Reshaping an antibody Fv against a sugar epimerase

The target is dTDP-4-dehydrorhamnose 3,5-epimerase from Acidimicrobiia, or possibly one domain of it: MKATRSDAAGFAEVHEAYFSRVDPDAVRAWKRHSEMTVNVVVPVGHVRFVVAVDDETFQEFDLGPEHDYGRLTIEPGIWFGFKGGEEGGLVLNLANILHRPDEADGAELEHFDYIW

The starting binder, numbered sequentially along each chain, is: VH: QVQLQQSDAELVKPGASVKISCKASGYSKDKYFLHWVKQKPEQGLEWIGYIKMLTGDTKYNEKFKGKATLTADKSSSTAYMQLNSLTSEDSAVYFCKMGNRPYWGQGTTLTVSS VL: DIVMTQSQKFMSTSLGNRVSVTCKASQNINDLLAWFQQKPGQSPKTLIYSASKRHSGVPDRFTGSGSGTDFTLTINNVQSEDLAEYFCQQQYTSPRTFGGGTKLEIK

Folding the sequences together gives this model.
Amino acid sequence: MKATRSDAAGFAEVHEAYFSRVDPDAVRAWKRHSEMTVNVVVPVGHVRFVVAVDDETFQEFDLGPEHDYGRLTIEPGIWFGFKGGEEGGLVLNLANILHRPDEADGAELEHFDYIW
Amino acid sequence: QVQLQQSDAELVKPGASVKISCKASGYSKDKYFLHWVKQKPEQGLEWIGYIKMLTGDTKYNEKFKGKATLTADKSSSTAYMQLNSLTSEDSAVYFCKMGNRPYWGQGTTLTVSS
Amino acid sequence: DIVMTQSQKFMSTSLGNRVSVTCKASQNINDLLAWFQQKPGQSPKTLIYSASKRHSGVPDRFTGSGSGTDFTLTINNVQSEDLAEYFCQQQYTSPRTFGGGTKLEIK
Repeated sequence: MKATRSDAAGFAEVHEAYFSRVDPDAVRAWKRHSEMTVNVVVPVGHVRFVVAVDDETFQEFDLGPEHDYGRLTIEPGIWFGFKGGEEGGLVLNLANILHRPDEADGAELEHFDYIW
Repeated sequence: QVQLQQSDAELVKPGASVKISCKASGYSKDKYFLHWVKQKPEQGLEWIGYIKMLTGDTKYNEKFKGKATLTADKSSSTAYMQLNSLTSEDSAVYFCKMGNRPYWGQGTTLTVSS
Repeated sequence: DIVMTQSQKFMSTSLGNRVSVTCKASQNINDLLAWFQQKPGQSPKTLIYSASKRHSGVPDRFTGSGSGTDFTLTINNVQSEDLAEYFCQQQYTSPRTFGGGTKLEIK
């Protein structure tokens, strides 16, 4: 299972790579980066990523080896969240910048009308 | 069981204002959006806008800006729609709906008659 | 505004038949389309969201399909209680516009 390729759409140079464990049914939302291009893969388990198009409109990506394995790119300025599947999952983030708290925004779950 | 209970039918004169309510029960007091929809038999359904119950933030169909004003009392889980400067074109059934969830109010009939 | 067109205003069928209600968007709306059923004197009932996903309690004889600009609500094994008007609504961008409706008659 390849994580990233320099010739693939959405590629950004990796400046920091890190794993995040997502517990079963755990929800982490909502987040927006002003600078980071988010590139994620889910090599183990299942994690649903949800990208907000607007307050009530969403795109869903079910990532995992037994789902739609691939690398999801989320451009700066886009709100997103994620939920662990029944067995949880492991997320590898291939960030194009070093982590900095001041380039990311958070919002409460009810900021967008998504049904988790 | 989730329910949206709307206020009773209204008979009003042209030029007046009316305030229609929609009270939610069996759900969160304020963790939802509340939409309003207008229905005329000959013109079908029109989306008016929504209010975020938690924050009071609104979004309107441009066609209804100045006609409709959406407000909320989140402590009572009640949304309101005020319609101003009423004309016969405002005679319709008005529904509230809980965002992307399948819950609809029963409708409130507004009749504007001289 | 995105115009939603239901080209068939009226449809007539017999019990047990299969009928398809169509809806066309004036631009790409991905799969962000809902279908509603409205019986006379009642509020609308949500049948389908995200083009093909059935809400809980909706009979499986109702199926939605399509993406982009062309969408279909299919009713298999039509029952007498399916006498209603059917509306599509795009949920892609504001204002959330509705189709003009399709009234289904059962012979």

The target's site is largely acidic and spans two stretches, Asp55 to Glu60 and Glu110 to Trp116, with Arg48 nearby. All structures here are computed, and every binding outcome is judged from them rather than measured. Each trial alters the baseline, meaning the best design so far.

In the starting binder, heavy Lys31 forms a salt bridge with target Glu110, which heavy Leu54 also touches. Light Lys53 pairs with target Glu60, and the light Gln91 backbone hydrogen-bonds to target Thr57. Do heavy K31A and L54K with light K53R and Q91N make the association less stable? No, predicted stability is about the same, and the baseline stays. The binder shifts, and Ala31, Lys54 and Asn91 make little or no contact. Arg53 reaches the target's Trp116 backbone, though near the like-charged Lys83, and heavy His35 bonds to target Asp113. Gains may offset losses.

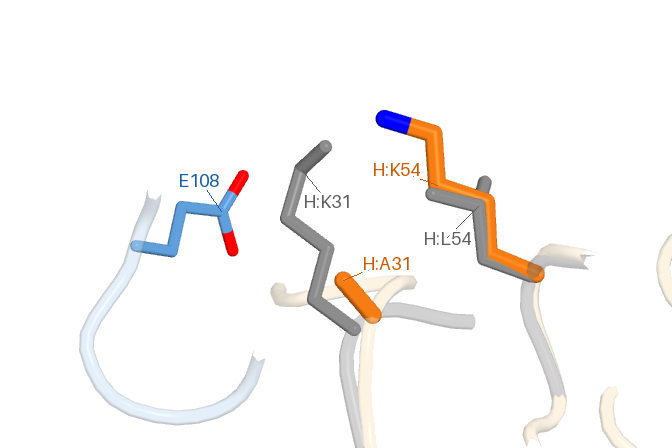
Heavy K31A and L54K near target Glu108, with the old binder overlaid on the new pose; old side chains are gray, new ones orange and target residues blue. Each close-up shows one of several predicted models, with close polar atoms joined by dashes; some don't hold up in repeat predictions, and the text doesn't count them.

Heavy Asn100, in CDR-H3, hydrogen-bonds to the target backbone at Glu56 and Asp113. Is N100D an improvement over the baseline? No, it is a predicted step backward, and the binder cannot be placed reliably. Aspartate lacks the amide's hydrogen-bond donor and brings negative charge between acidic residues, either of which could hurt.

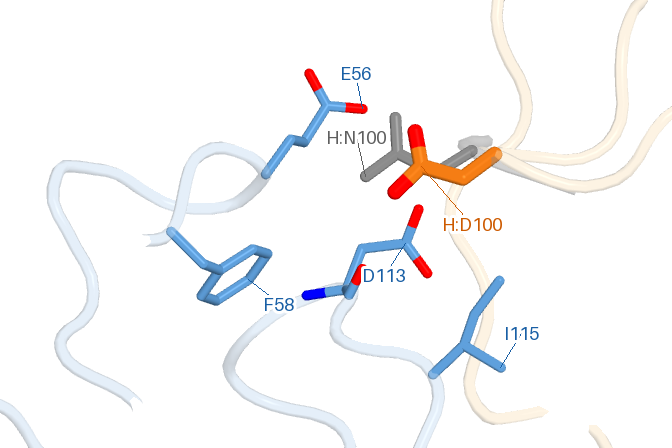
Heavy N100D overlaid on the baseline pose, with target Glu56, Phe58, Asp113 and Ile115.

Light Leu32, Gln91 and, faintly, Tyr92 meet target Thr57, while light Arg96 forms a salt bridge with target Glu56. Do light L32D, Q91Y, Y92I and R96P bring about stronger binding? No, predicted binding weakens, and the docking is uncertain. Removing a positive charge and adding a negative one probably suits this acidic loop poorly, though no swap is isolated.

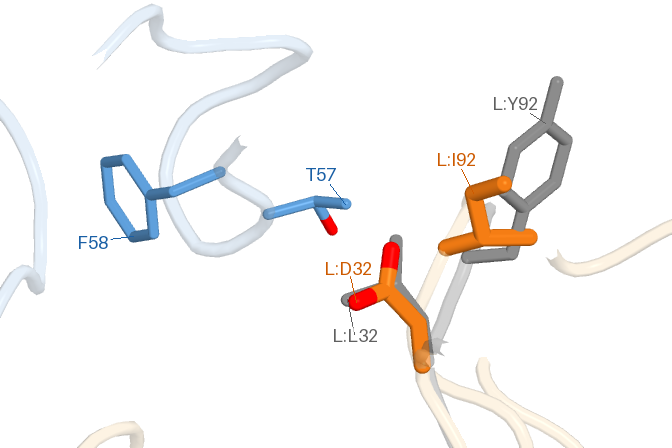
Light L32D and Y92I overlaid on the baseline pose, with target Thr57 and Phe58.

Heavy Phe33, in CDR-H1, lies against target Asp55, Glu56, Phe112 and Asp113. In which direction does F33T push binding? Downward, by prediction, with no dependable binding arrangement. Threonine is probably too small to span both stretches of the site as the ring does.

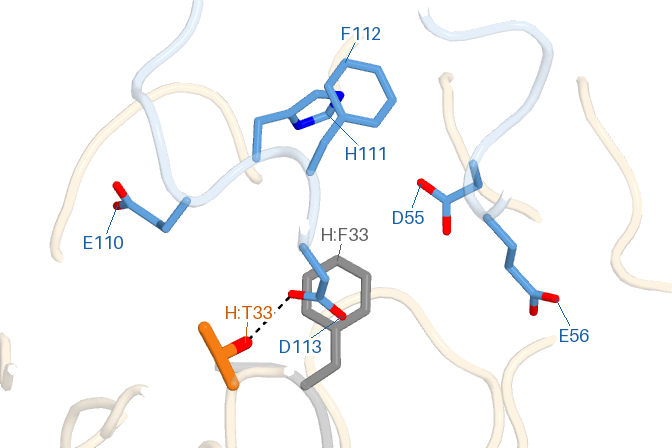
Heavy F33T with target Asp55, Glu56 and Glu110 to Asp113.

Light Lys53, in CDR-L2, forms a salt bridge with target Glu60. Does K53R alone reduce how well the binder holds on? No, the predicted hold becomes firmer, and this design becomes the baseline. Arg53 keeps the bridge, although it sits near the like-charged target Arg48 and light Leu32 loosens from target Thr57. Arginine's broader charged tip may pair better, but the contacts do not clearly explain the gain, or why the first trial, which included this swap, only broke even.

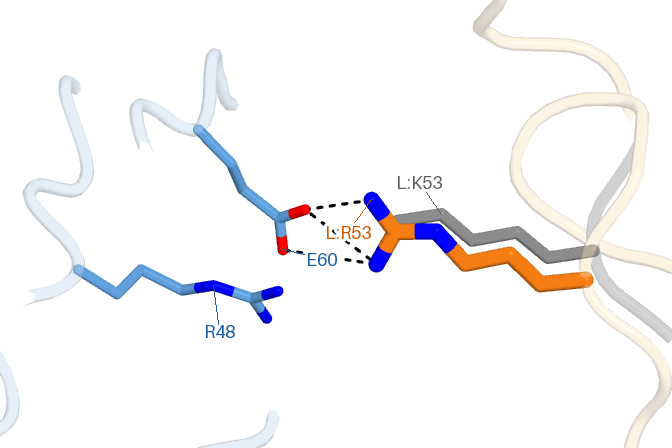
Light K53R with target Arg48 and Glu60.

Heavy Lys52 pairs with target Asp55 and bonds to the target's His111 backbone, while heavy Met53 has no lasting contact. Light Leu32 and Tyr92 only graze the target around Thr57. Do heavy K52R and M53V with light L32F and Y92L make the association less stable? Yes, it is predicted to be much less stable, with no trustworthy placement. Phe32 might crowd the target strand, but the cause is unresolved.

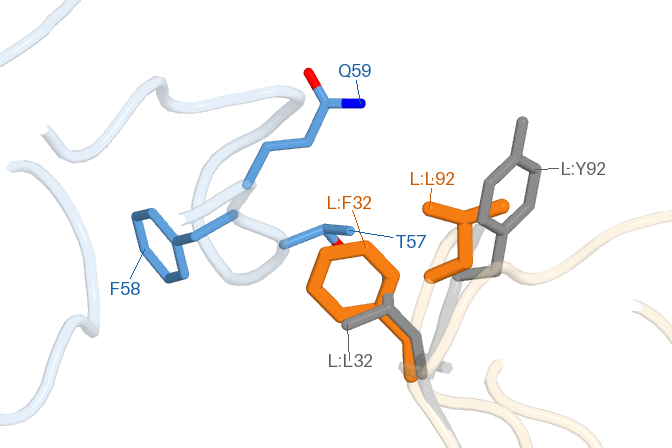
Light L32F and Y92L overlaid on the baseline pose, with target Thr57, Phe58 and Gln59.

Heavy Tyr50 hydrogen-bonds to target Asp55. Heavy Arg101, light Arg53 and light Arg96 form salt bridges with target Asp113, Glu60 and Glu56 respectively. Is a variant with heavy Y50T and R101L plus light R53Q and R96Y an improvement? No, it is a large predicted step backward, and its position on the target is unclear. Stripping so much positive charge from an acidic interface is a likely cause.

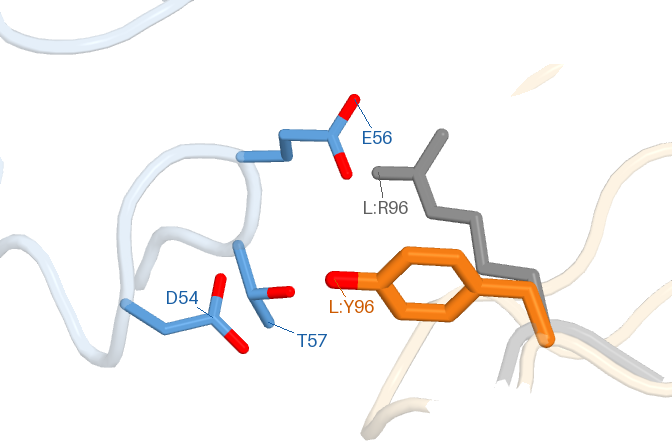
Light R96Y overlaid on the baseline pose, with target Asp54, Glu56 and Thr57.

Heavy Phe33 and Tyr50 flank target Asp55 and Glu56, heavy Leu54 rests on target Glu110, and light Arg96 pairs with target Glu56. Do heavy F33I, Y50D and L54F with light R96H bring about stronger binding? No, predicted binding weakens sharply, and no convincing complex emerges. Losing the rings at 33 and 50 and putting aspartate beside the target's acids may both contribute.

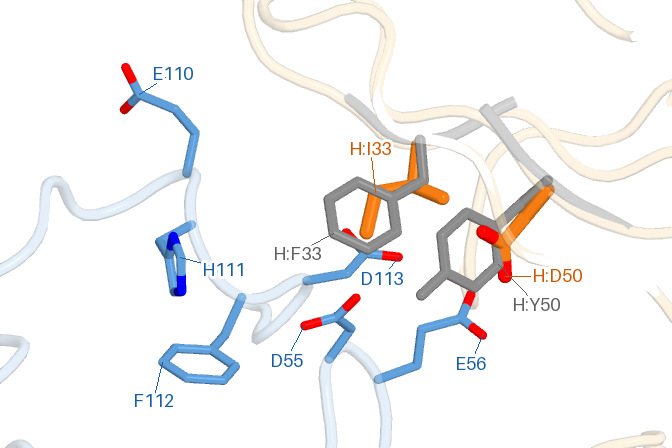
Heavy F33I and Y50D overlaid on the baseline pose, with target Asp55, Glu56 and Glu110 to Asp113.

Heavy His35 hydrogen-bonds to target Glu56, and heavy Arg101 engages target Asp113 and Ile115. Light Leu32 brushes target Thr57 and Phe58, and the light Gln91 backbone bonds to that threonine. In which direction do heavy H35F and R101G with light L32N and Q91M push binding? Steeply downward in the prediction, leaving the docking in doubt. The heavy swaps remove polar partners of target acids, which could outweigh whatever the light swaps do.

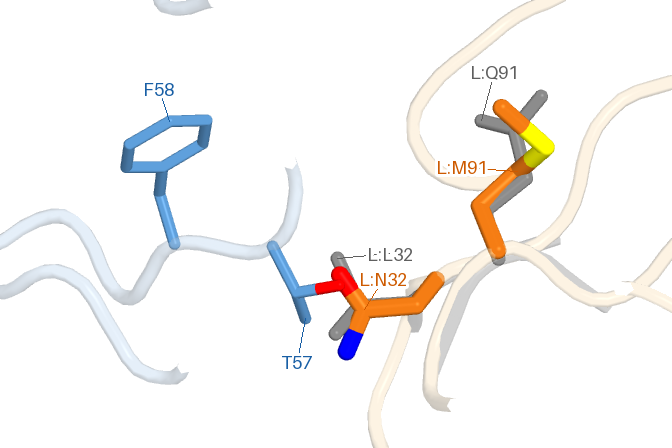
Light L32N and Q91M overlaid on the baseline pose, with target Thr57 and Phe58.

Light Asn30 skims target Gln59, light Thr93 has no regular partner, and light Arg53 and Arg96 pair with target Glu60 and Glu56. Do light N30Y, R53S, T93I and R96T reduce the binder's hold? Yes, the predicted hold is greatly reduced, with no reliable placement. Short, neutral serine and threonine cannot form those salt bridges, a plausible but unisolated cause.

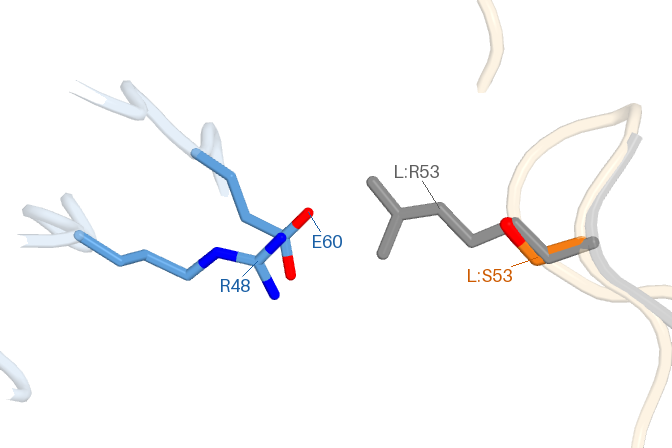
Light R53S overlaid on the baseline pose, with target Arg48 and Glu60.

Heavy Lys52 still engages target Asp55 and His111, and light Leu32 only brushes target Thr57 and Phe58. Light Asp31 and the framework residue light Tyr49 have no consistent contact. Do heavy K52R and light D31N, L32N and Y49F make the association less stable? No, predicted stability rises, and all four swaps enter the baseline.

Heavy Arg52 keeps the Asp55 bridge and engages target His111 more fully. Light Asn31 hydrogen-bonds to target Glu60, Asn32 bonds to the target's Phe58 backbone, and Phe49 rests on target Ile115. Heavy Arg101 and light Arg53 gain bonds to the target backbone from Tyr114 to Trp116, while heavy Phe33, Tyr50 and Leu54 lose some contact. The added hydrogen bonds probably help, though no swap can take sole credit. K52R and L32N each appeared in an earlier losing set, so their companions evidently matter.

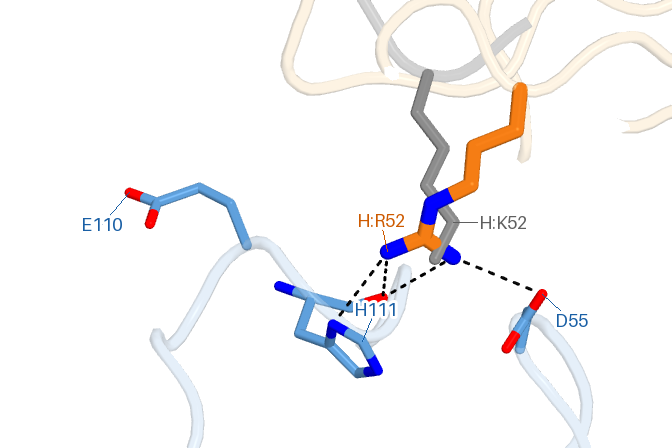
Heavy K52R with target Asp55, Glu110 and His111.

Light Asn32, in CDR-L1, now hydrogen-bonds to the target's Phe58 backbone. Is N32L an improvement over the baseline? No, it is a major predicted setback, and the binder has no settled position. Leucine's side chain cannot make that bond. Earlier baselines tolerated leucine, so the dependence on asparagine seems to have arrived with the accompanying swaps.

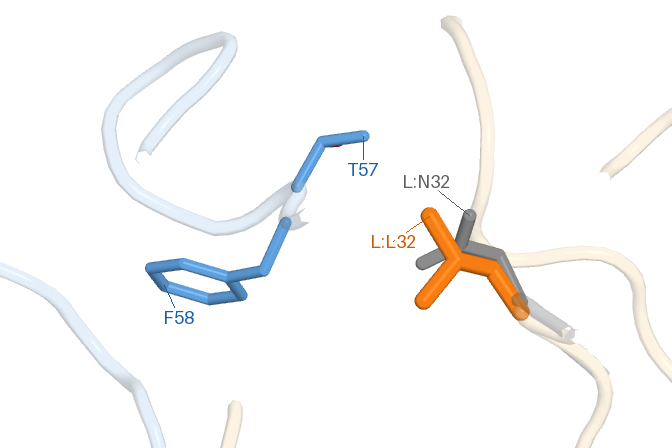
Light N32L overlaid on the baseline pose, with target Thr57 and Phe58.

Heavy Lys31 meets target Glu108 and Glu110, heavy Arg52 holds target Asp55 and His111, and heavy Asn100 bonds to the target backbone at Glu56 and Asp113. Light Phe49 touches target Ile115. Do heavy K31G, R52K and N100Q with light F49Y bring about stronger binding? No, predicted binding weakens. The binder shifts, Gly31 makes only faint contact, and Lys52 keeps its salt bridge but engages His111 less. Tyr49 still touches Ile115. Gln100 rests on Asp113 without hydrogen bonds, and heavy His35 loses target Glu56. Glutamine may be too long for this spot, though the other swaps could share the blame.

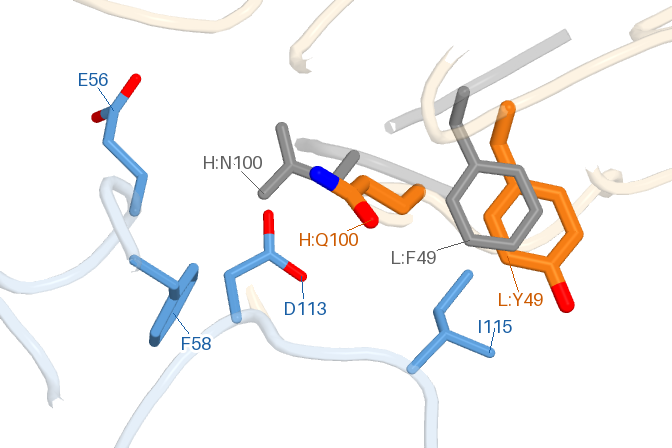
Heavy N100Q and light F49Y with target Glu56, Phe58, Asp113 and Ile115.

On the heavy chain, Lys31 pairs with target Glu108, His35 bonds to target Glu56, Gly99 lies close to target Glu56 and Asp113, and Arg101 engages target Asp113 to Ile115. In which direction do heavy K31R, H35F, G99R and R101S push binding? Far downward, the prediction says, without a credible docking. Arg99 may not fit where glycine did, and the His35 and Arg101 side chains are lost together again, so extra arginines elsewhere appear to be no substitute.

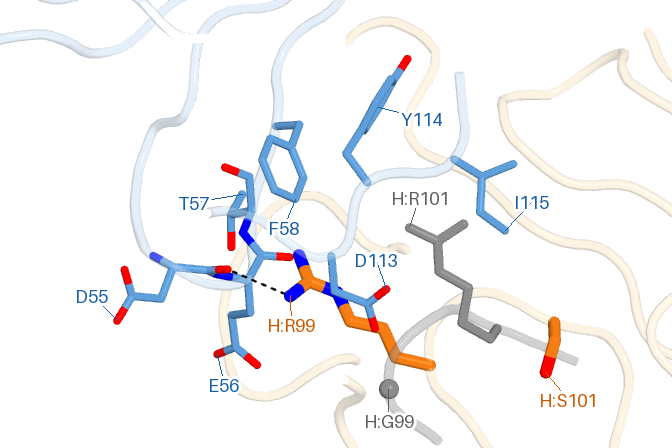
Heavy G99R and R101S overlaid on the baseline pose, with target Asp55 to Phe58 and Asp113 to Ile115.

Heavy Asn100 links the target backbone at Glu56 and Asp113. Does N100G reduce the binder's hold? Yes, the predicted hold drops sharply, and the placement is unreliable. Glycine removes the amide and may loosen the loop. Taken with the aspartate and glutamine variants, this suggests that both asparagine's chemistry and its length matter.

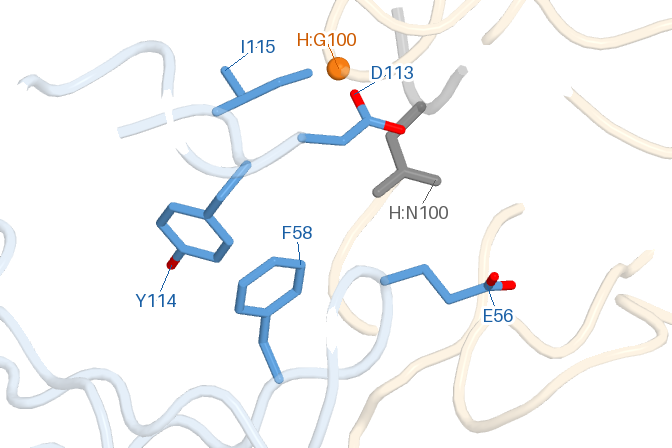
Heavy N100G overlaid on the baseline pose, with target Glu56, Phe58 and Asp113 to Ile115.

Heavy Lys31 pairs with target Glu108 and touches target Glu110, and light His55 grazes target Ile115. Heavy Met53 and light Thr93 have no stable contact. Do heavy K31D and M53V with light H55F and T93S make the association less stable? No, predicted stability increases, and these swaps are kept. Light Phe55 settles against Ile115. Heavy Asp31 only skims Glu110, but heavy Lys29 now forms a salt bridge with it. Val53 and Ser93 remain out of contact, while light Arg96 loses its salt bridge and heavy Tyr50 its packing with target Glu56. Better nonpolar cover of Ile115 may explain the gain, but it is not tested alone.

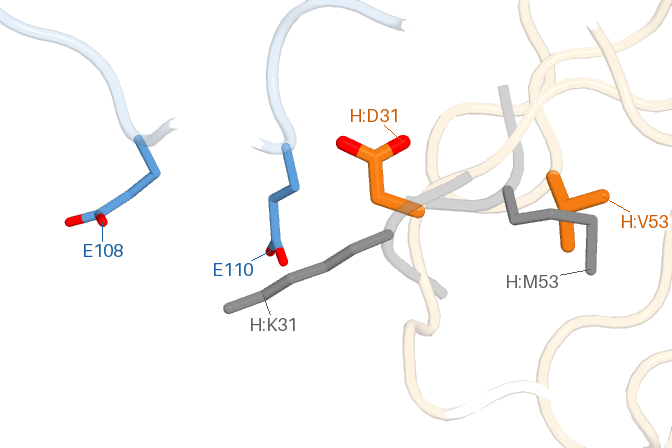
Heavy K31D and M53V with target Glu108 and Glu110.

That design is the best overall, with a confidently modelled interface and far better predicted binding than the start. It carries heavy K31D, K52R and M53V and light D31N, L32N, Y49F, K53R, H55F and T93S: VH: QVQLQQSDAELVKPGASVKISCKASGYSKDDYFLHWVKQKPEQGLEWIGYIRVLTGDTKYNEKFKGKATLTADKSSSTAYMQLNSLTSEDSAVYFCKMGNRPYWGQGTTLTVSS VL: DIVMTQSQKFMSTSLGNRVSVTCKASQNINNNLAWFQQKPGQSPKTLIFSASRRFSGVPDRFTGSGSGTDFTLTINNVQSEDLAEYFCQQQYSSPRTFGGGTKLEIK

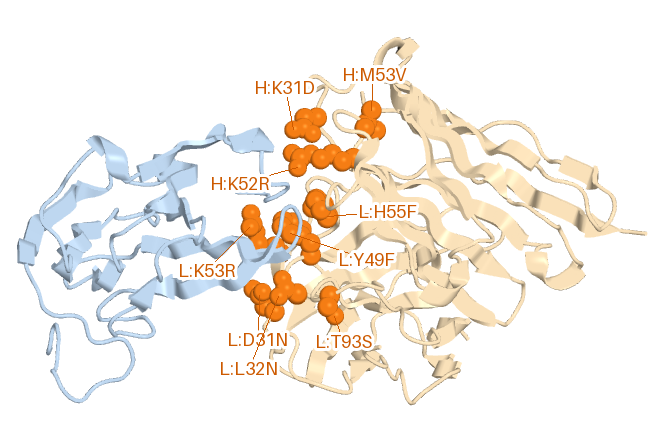
The final complex, with the target pale blue, the binder pale orange and changed side chains as orange spheres.

What does this target want from a binder? The predictions favor a ring at heavy 33 and asparagine at heavy 100, both spanning the two stretches of the site. They also favor asparagine at light 32 for the target's Phe58 backbone, and arginine over lysine at light 53, which ends up bonding to the target backbone at Ile115 and Trp116. Single swaps support each of these.

With less certainty, they favor arginines at heavy 52 and 101 for target Asp55 and Asp113, hydrogen-bond donors at heavy 35 and light 96 for target Glu56, asparagine at light 31 for target Glu60, and phenylalanines at light 49 and 55 around target Ile115. They disfavor shrinking heavy Phe33, replacing heavy Asn100, removing several arginines together, and adding acids in the center of the site, although aspartate is tolerated at heavy 31 on its edge.